Nanobody recognition of a DcrB-related protein

The target is a DcrB-related protein from Pectobacteriaceae.

Target sequence: MSGYIDRQLDLMTQHFKGWKTQAREAIWLGNNILEGESLQASYIRDGQRIWQQQAVFALDSVQILVFTLSKTAAPSAADESRFNALLGSFTFNQ

Starting nanobody, numbered sequentially along the chain: QVQLVESGGGLVQAGGSLRLSCAASGFTISNADSYWYRQAPGKEREWVAAIIVFLGSIEYADSVKGRFTISRDNAKNTVYLQMNSLKPEDTAVYYCYVVSGREYWGQGTQVTVSA

Folding the sequences together gives this model.
Amino acid sequence: MSGYIDRQLDLMTQHFKGWKTQAREAIWLGNNILEGESLQASYIRDGQRIWQQQAVFALDSVQILVFTLSKTAAPSAADESRFNALLGSFTFNQ
Amino acid sequence: QVQLVESGGGLVQAGGSLRLSCAASGFTISNADSYWYRQAPGKEREWVAAIIVFLGSIEYADSVKGRFTISRDNAKNTVYLQMNSLKPEDTAVYYCYVVSGREYWGQGTQVTVSA
């Protein structure tokens, strides 16, 4: 999991202007279904800073599940709460 | 067995168009980040275009913006690169690169643009 994120951050830094990683934290998908990592980052696109919240989970050794929220303003505490609530509501269908 | 197979390269005159394909097998491409890279003789491999699920965006190198378009057909498990208004400077081997739980490279397909 951290190896995937490290590789992504290398690619982002190489390819995108002004990339900044603000935070990486452990997080859970659903009601403790999968542990993964959340990430807060920003970069410059077309002269404007884009802020992102991301959550990444390994489904298996080959497949990754990624959730991404993008904004043109720094995420508020309410934005973070909404994103975390979305992740917490996740369930797999049978 | 995971495999990426590029096709669609060839010889074309300047101003022409080509569409490259990268067919994936052994995993589902819809949740993966898909990149096109190219490498001209004697030069370093350079990034061209990407569908980046990690960012929720489609991105291009400055040198190809407005001329190249990356797209994906999830039903065919295939990534495309539509190359228009080709220039001799676009001559290179083009590689598909896909990142999911692991990273995968294709074998490359030659594109040659004659003046």

All structures and binding outcomes described here come from computation, and none is an experimental measurement.

Step 1. With I52->R/Y104->F, the design ranks lower than the starting nanobody, which remains the baseline. Binder I52, in CDR2, rests against target M12 and F16, whereas binder Y104, in CDR3, only grazes target V62. The mutant cannot be placed reliably on the target. A charged arginine is plausibly a poor partner for the nonpolar methionine and phenylalanine, although the paired mutations cannot be judged separately.

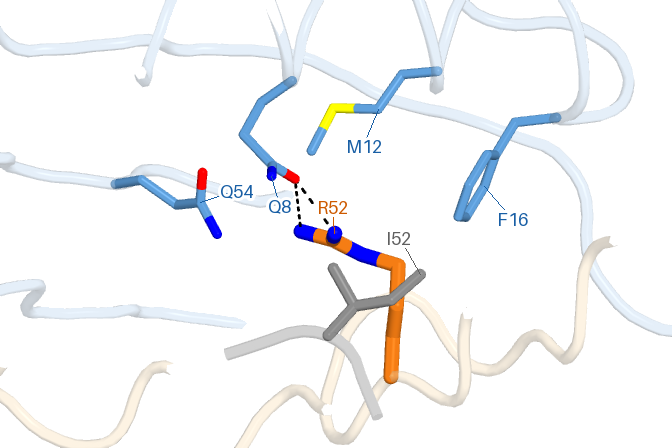
I52->R beside target Q8, M12, F16 and Q54, with the old side chain in gray, the new one in orange and target residues in blue. Only one of the repeated predictions is pictured each time, with dashes for its possible hydrogen bonds; the text counts only contacts that most of the models share.

Step 2. F54->H in CDR2 is predicted to bind worse and is dropped. Binder F54 lies between a target helix (Y4, Q8, M12) and target strands (L39, Q54, V56), and its backbone hydrogen-bonds to target Q54 and T68. No dependable binding mode emerges for histidine. Its smaller, more polar ring probably fills this largely hydrophobic pocket less well.

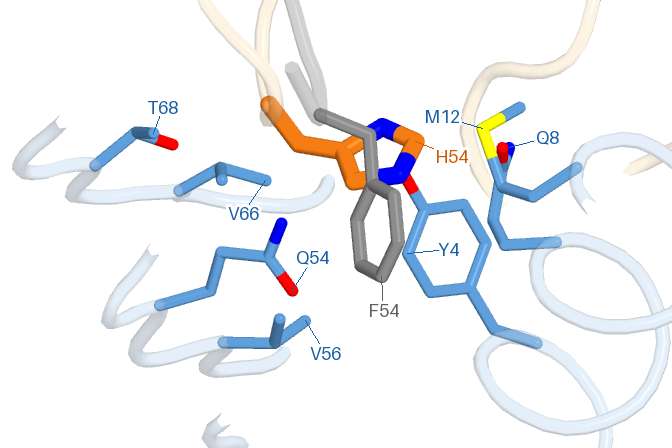
F54->H laid onto the baseline pose, among target Y4, Q8, M12, Q54, V56 and T68.

Step 3. N31->G in CDR1 improves the modelled interface, and the mutant becomes the baseline. Asparagine and glycine alike make only marginal contact with target I64, so the contacts do not explain the gain. Glycine allows backbone angles that are difficult for other residues, which may help the loop settle.

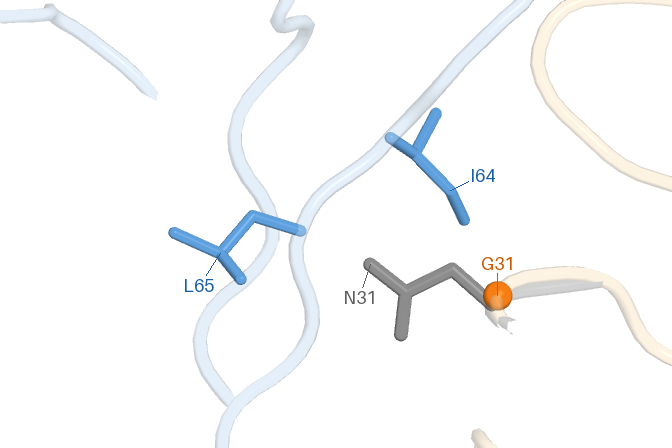
N31->G near target I64 and L65.

Step 4. E59->Y in CDR2 ranks far lower, and glutamate stays. Binder E59 forms a salt bridge with target R45, hydrogen-bonds to target Y43 and lies against target F16. The tyrosine mutant's position on the target is uncertain. A neutral, bulky ring cannot reproduce the salt bridge, which suggests that a negative charge matters here.

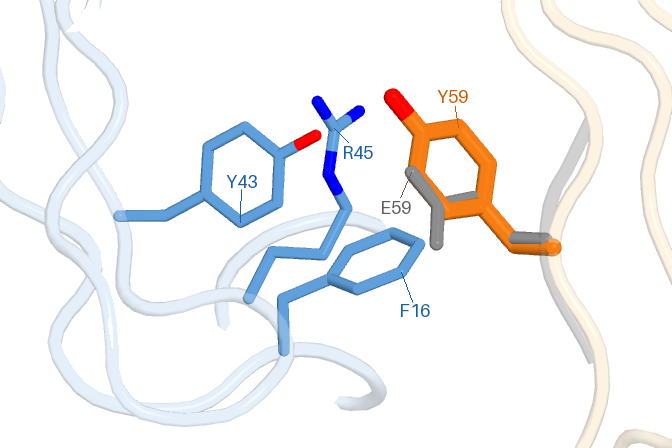
E59->Y superposed on the baseline pose, with target F16, Y43 and R45.

Step 5. F54->I is predicted to destabilize the complex severely, so the baseline is unchanged. Binder F54 occupies the pocket described in step 2, here also reaching target W19, while the isoleucine mutant yields no trustworthy arrangement. Hydrophobicity alone appears insufficient: a short, branched side chain probably lacks the reach and flat surface needed to span the helix and strands.

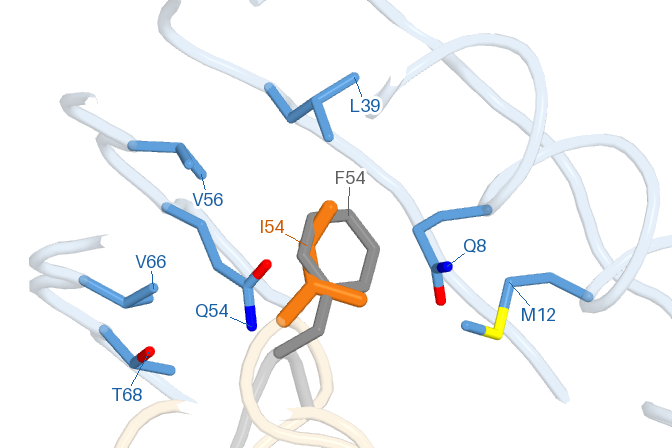
F54->I amid target Q8, M12, L39, Q54, V56 and T68.

Step 6. The pair G31->N/R102->D underperforms in silico and is discarded. Binder G31 just brushes target I64, and binder R102, in CDR3, lightly touches target S61 and V62. The mutant's placement is too uncertain to assign new contacts. Undoing the gain of step 3 could account for the decline, but the charge reversal at position 102 may also contribute.

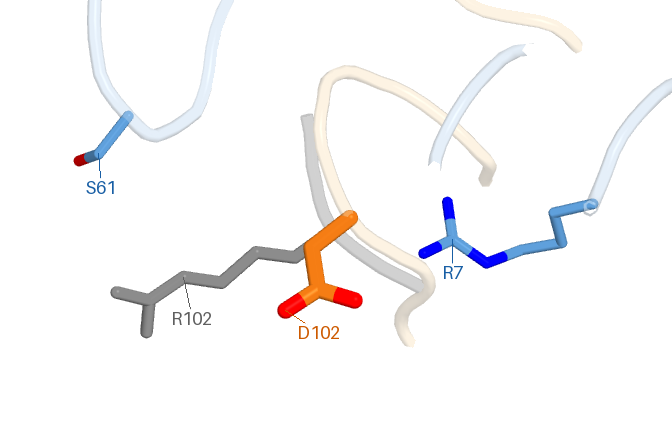
R102->D with target R7 and S61.

Step 7. T28->V in CDR1 leaves the ranking about level, and the baseline keeps threonine. Binder T28 hydrogen-bonds to target Q63 through both backbone and side chain. Valine, similar in shape but lacking the hydroxyl, preserves only the backbone bond. The side-chain bond therefore seems to add little, perhaps because water can take its place.

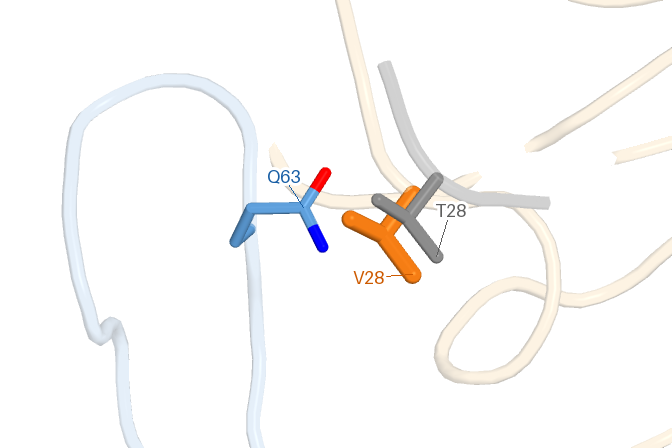
T28->V next to target Q63.

Step 8. Under I52->V/F54->S, the modelled interface deteriorates sharply, and neither mutation is kept. Valine shortens the binder side chain that meets target M12 and F16, and serine removes the ring from the neighbouring pocket. No credible pose results. Loss of hydrophobic packing is the likely cause, in line with steps 2 and 5, though the cost of valine itself is unknown.

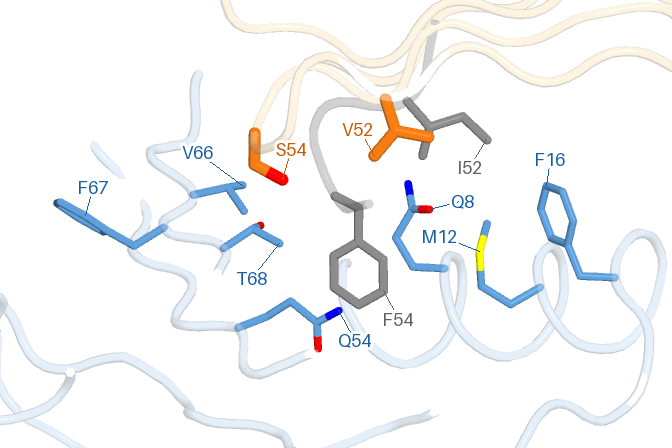
I52->V/F54->S laid onto the baseline pose, facing target Q8, M12, F16, Q54, V66 and T68.

Step 9. G101->S in CDR3 is predicted to bind about as well as the baseline and is not adopted. Binder G101 makes a backbone-to-backbone hydrogen bond with target V62. Serine instead packs against V62 and hydrogen-bonds to the backbone of target D60 and Q63, while binder Y35 gains a bond to target Q8. The old and new interactions apparently balance out.

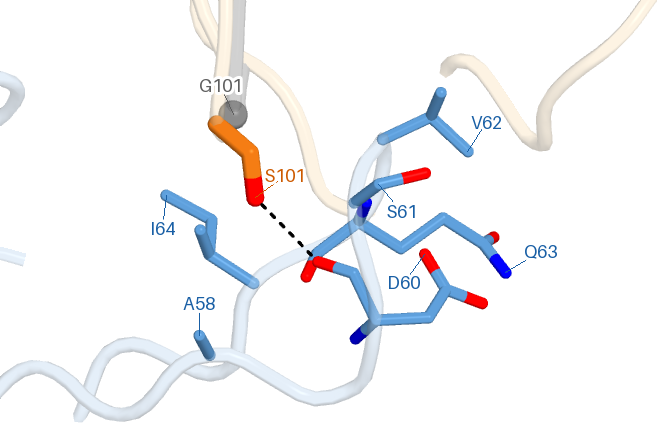
G101->S alongside target D60, S61, V62 and Q63.

Step 10. I52->P/S100->T ranks much lower, leaving the baseline in place. Before mutation, binder I52 contacts target M12 and F16, and binder S100, in CDR3, hydrogen-bonds to the backbone of target V62. Afterwards the binding geometry is unresolved. Threonine retains a hydroxyl, whereas proline restricts the backbone and removes its amide hydrogen, making proline the likelier, though unproven, cause.

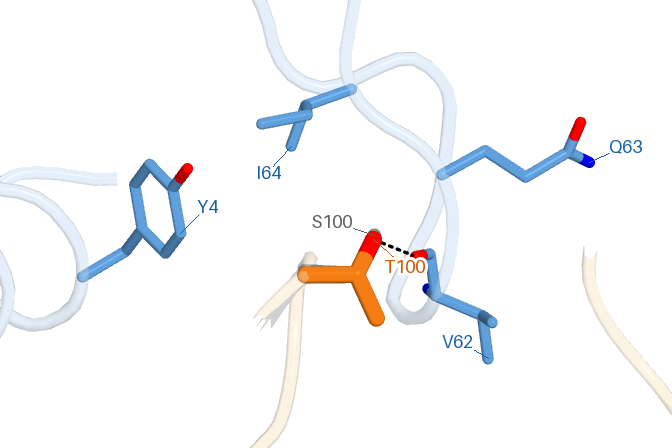
S100->T near target Y4, V62, Q63 and I64.

Step 11. V99->L/G101->A in CDR3 is predicted to stabilize the complex, and both mutations enter the baseline. Binder V99 touches only target Y4, but the longer leucine also reaches target R7 and Q8 on the same helix. Alanine packs against target V62 in place of glycine's backbone hydrogen bond, and binder Y35 gains a bond to target Q8. Fuller packing may explain the improvement, but neither mutation can be credited alone.

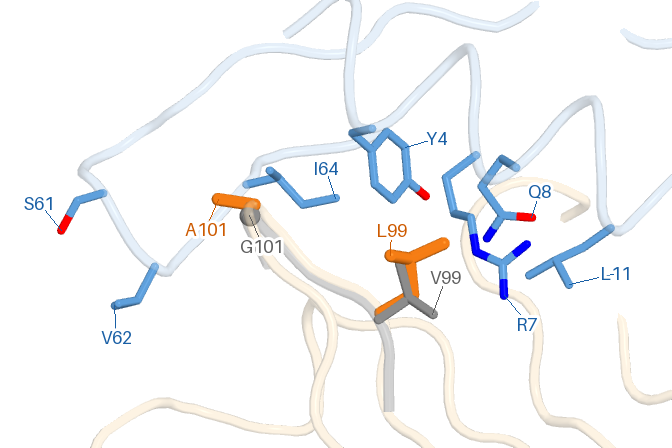
V99->L/G101->A with target Y4, R7, Q8, L11 and V62.

Step 12. Y35->H/F54->Y is predicted to bind worse and is set aside. In CDR1, histidine keeps the contact of binder Y35 with target L11 but loses its hydrogen bond to target Q8. Y54 makes no persistent target contact, perhaps because the pocket accommodates its hydroxyl poorly. Binder framework residues Y37 and W47 lose contact with target H15 and F16, respectively. New contacts from binder D33 to target Y4 and binder S57 to target Y43 apparently do not compensate.

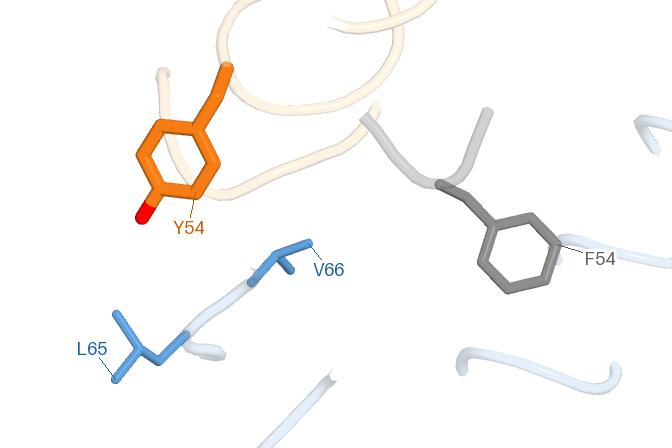
F54->Y near target L65 and V66, with the baseline binder laid onto the mutant's pose.

Step 13. I52->P/S100->T, now applied to the updated baseline, ranks lower and is again rejected. Proline still touches target F16 but loses target M12, while threonine preserves the hydrogen bond to the backbone of target V62. Binder F54 and L55 pick up some packing, but binder D33 and Y35 lose their bonds to target Q8, and binder F27 leaves target Q63. This pattern suggests that proline disturbs the fit against the helix.

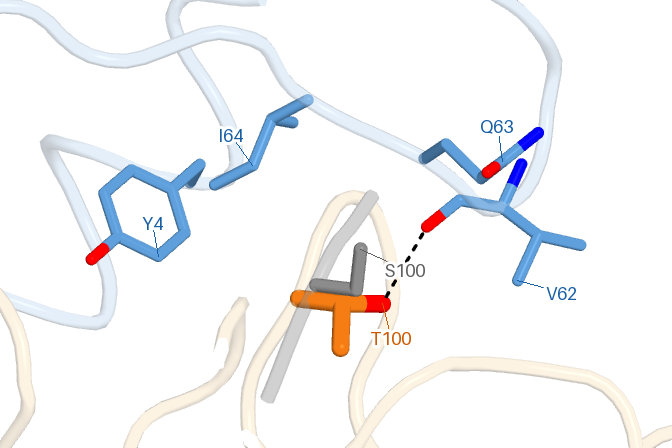
S100->T with target Y4, V62, Q63 and I64 around it.

Step 14. G26->R in CDR1 makes no appreciable difference in silico, so glycine is retained. Binder G26 scarcely meets target V62, and arginine finds no lasting partner. Elsewhere, binder D33 gains packing with target Y4, and binder S100 a hydrogen bond to the backbone of target I64, without changing the outcome. Position 26 appears peripheral.

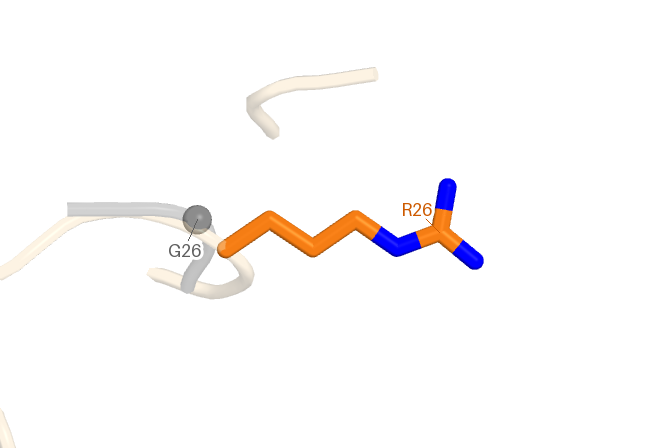
G26->R, with no target residue close enough to be drawn.

Step 15. Y35->T/F54->Y underperforms the baseline by a wide margin in silico and is not carried forward. The short threonine loses binder Y35's contacts with target Q8 and L11. Y54 keeps a backbone hydrogen bond to target T68 but none of phenylalanine's packing. As in step 12, binder D33 gains target Y4, while binder Y37 and W47 lose target H15 and F16, respectively. Both steps change positions 35 and 54 together, so the penalty cannot be apportioned.

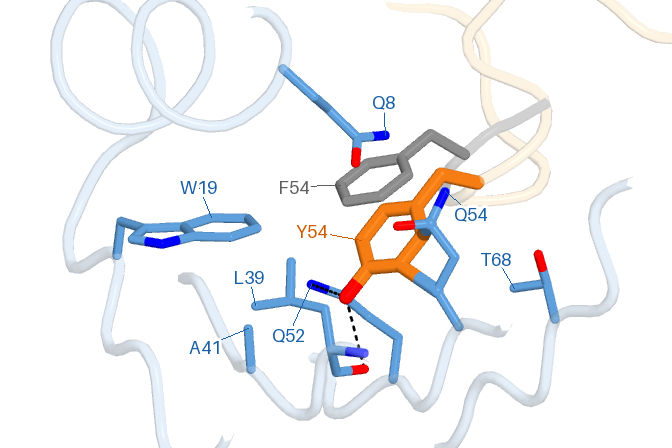
F54->Y among target Q8, W19, L39, Q52, Q54 and T68.

Step 16. I58->F/L99->N outperforms the baseline in silico and replaces it. Binder position 58, in CDR2, has no sustained target contact with either residue. N99 keeps leucine's packing against target Y4, R7 and Q8 and adds hydrogen bonds to R7 and Q8. The backbone of binder S100 also bonds to target R7, and binder D33 packs against target Y4 and Q8. In exchange, R7 loses its hydrogen bond to binder Y97 and its salt bridge to binder E103. The contacts point to asparagine, although this step does not isolate it.

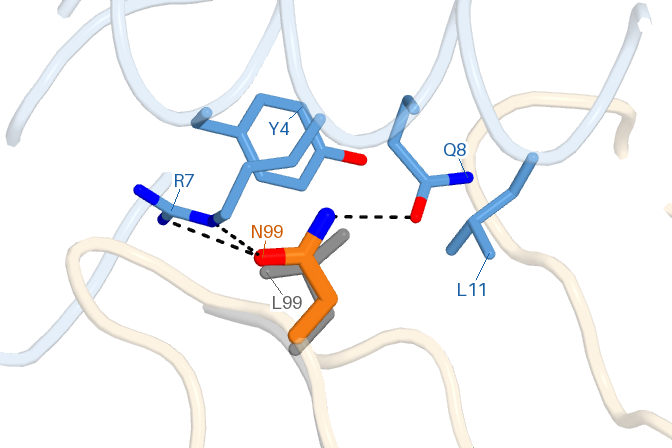
L99->N against target Y4, R7, Q8 and L11.

Step 17. S100->T ranks about the same, and serine remains in the baseline. Either binder residue hydrogen-bonds to the backbone of target V62 and, through its own backbone, to target R7. The extra methyl group seems to be tolerated, supporting the inference that proline caused the declines in steps 10 and 13, albeit on earlier baselines.

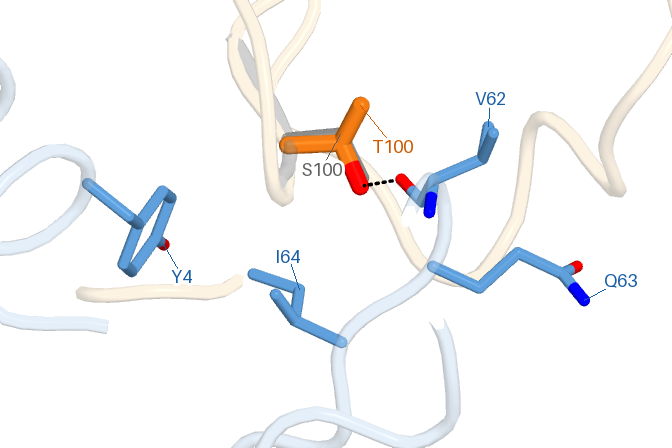
S100->T beside target Y4, V62, Q63 and I64.

Step 18. With N99->L, the modelled interface deteriorates, so asparagine stays. Leucine still packs against target Y4, R7 and Q8 but cannot form the amide's hydrogen bonds. Target R7 regains its bonds to binder Y97 and E103 while losing the one to the S100 backbone, and packing is lost between binder D33 and target Q8 and between binder Y97 and target L11. Because binder F58 is unchanged, this isolates the advantage of N99, probably an amide matched to a polar helix face.

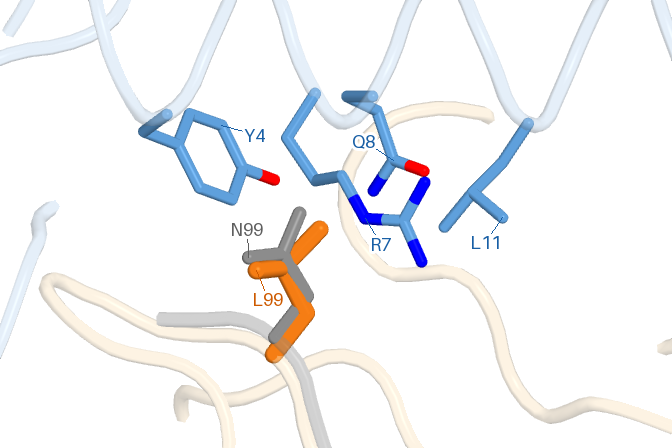
N99->L facing target Y4, R7, Q8 and L11.

The best design is the baseline set in step 16, carrying N31->G/I58->F/V99->N/G101->A relative to the start. It ranks far higher than the starting nanobody, and its predicted interface is of moderate confidence.

Final sequence: QVQLVESGGGLVQAGGSLRLSCAASGFTISGADSYWYRQAPGKEREWVAAIIVFLGSFEYADSVKGRFTISRDNAKNTVYLQMNSLKPEDTAVYYCYVNSAREYWGQGTQVTVSA

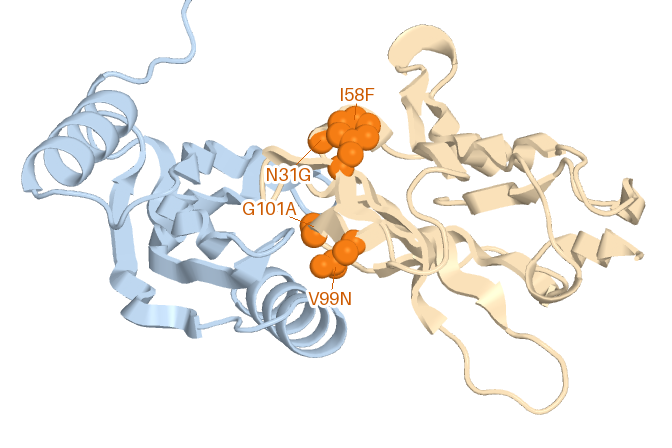
The final complex, with the target in pale blue, the binder in pale orange and side chains that differ from the start as orange spheres.

Against this target, the predictions favor a hydrophobic CDR2 anchor flanked by well-matched polar groups. Binder position 54 prefers phenylalanine, seated among target Y4, Q8, L9, M12, W19, L39, Q54 and V56. Binder I52 and L55 cover target M12 and F16 beside it, and position 59 favors an acidic side chain facing target R45 and Y43.

Along the target helix, the predictions favor asparagine at binder position 99, which both packs and hydrogen-bonds at target R7 and Q8. Binder D33 and Y35 also engage target Q8, and framework Y37 and W47 meet target H15. Near target V62, small residues serve: serine or threonine at binder position 100, and glycine, serine or alanine at 101. Glycine is preferred at binder position 31 for reasons the contacts leave open, while positions 26 and 28 tolerate the changes tried.

The clearest things to avoid are replacing the binder's F54 ring with a smaller or more polar group, exchanging E59 for a neutral aromatic, and giving up the hydrogen bonds of N99. Arginine, valine or proline at binder position 52, tyrosine at 54, and shorter side chains at 35 also appear in lower-ranking designs, but only alongside other mutations, so the case against each is less certain.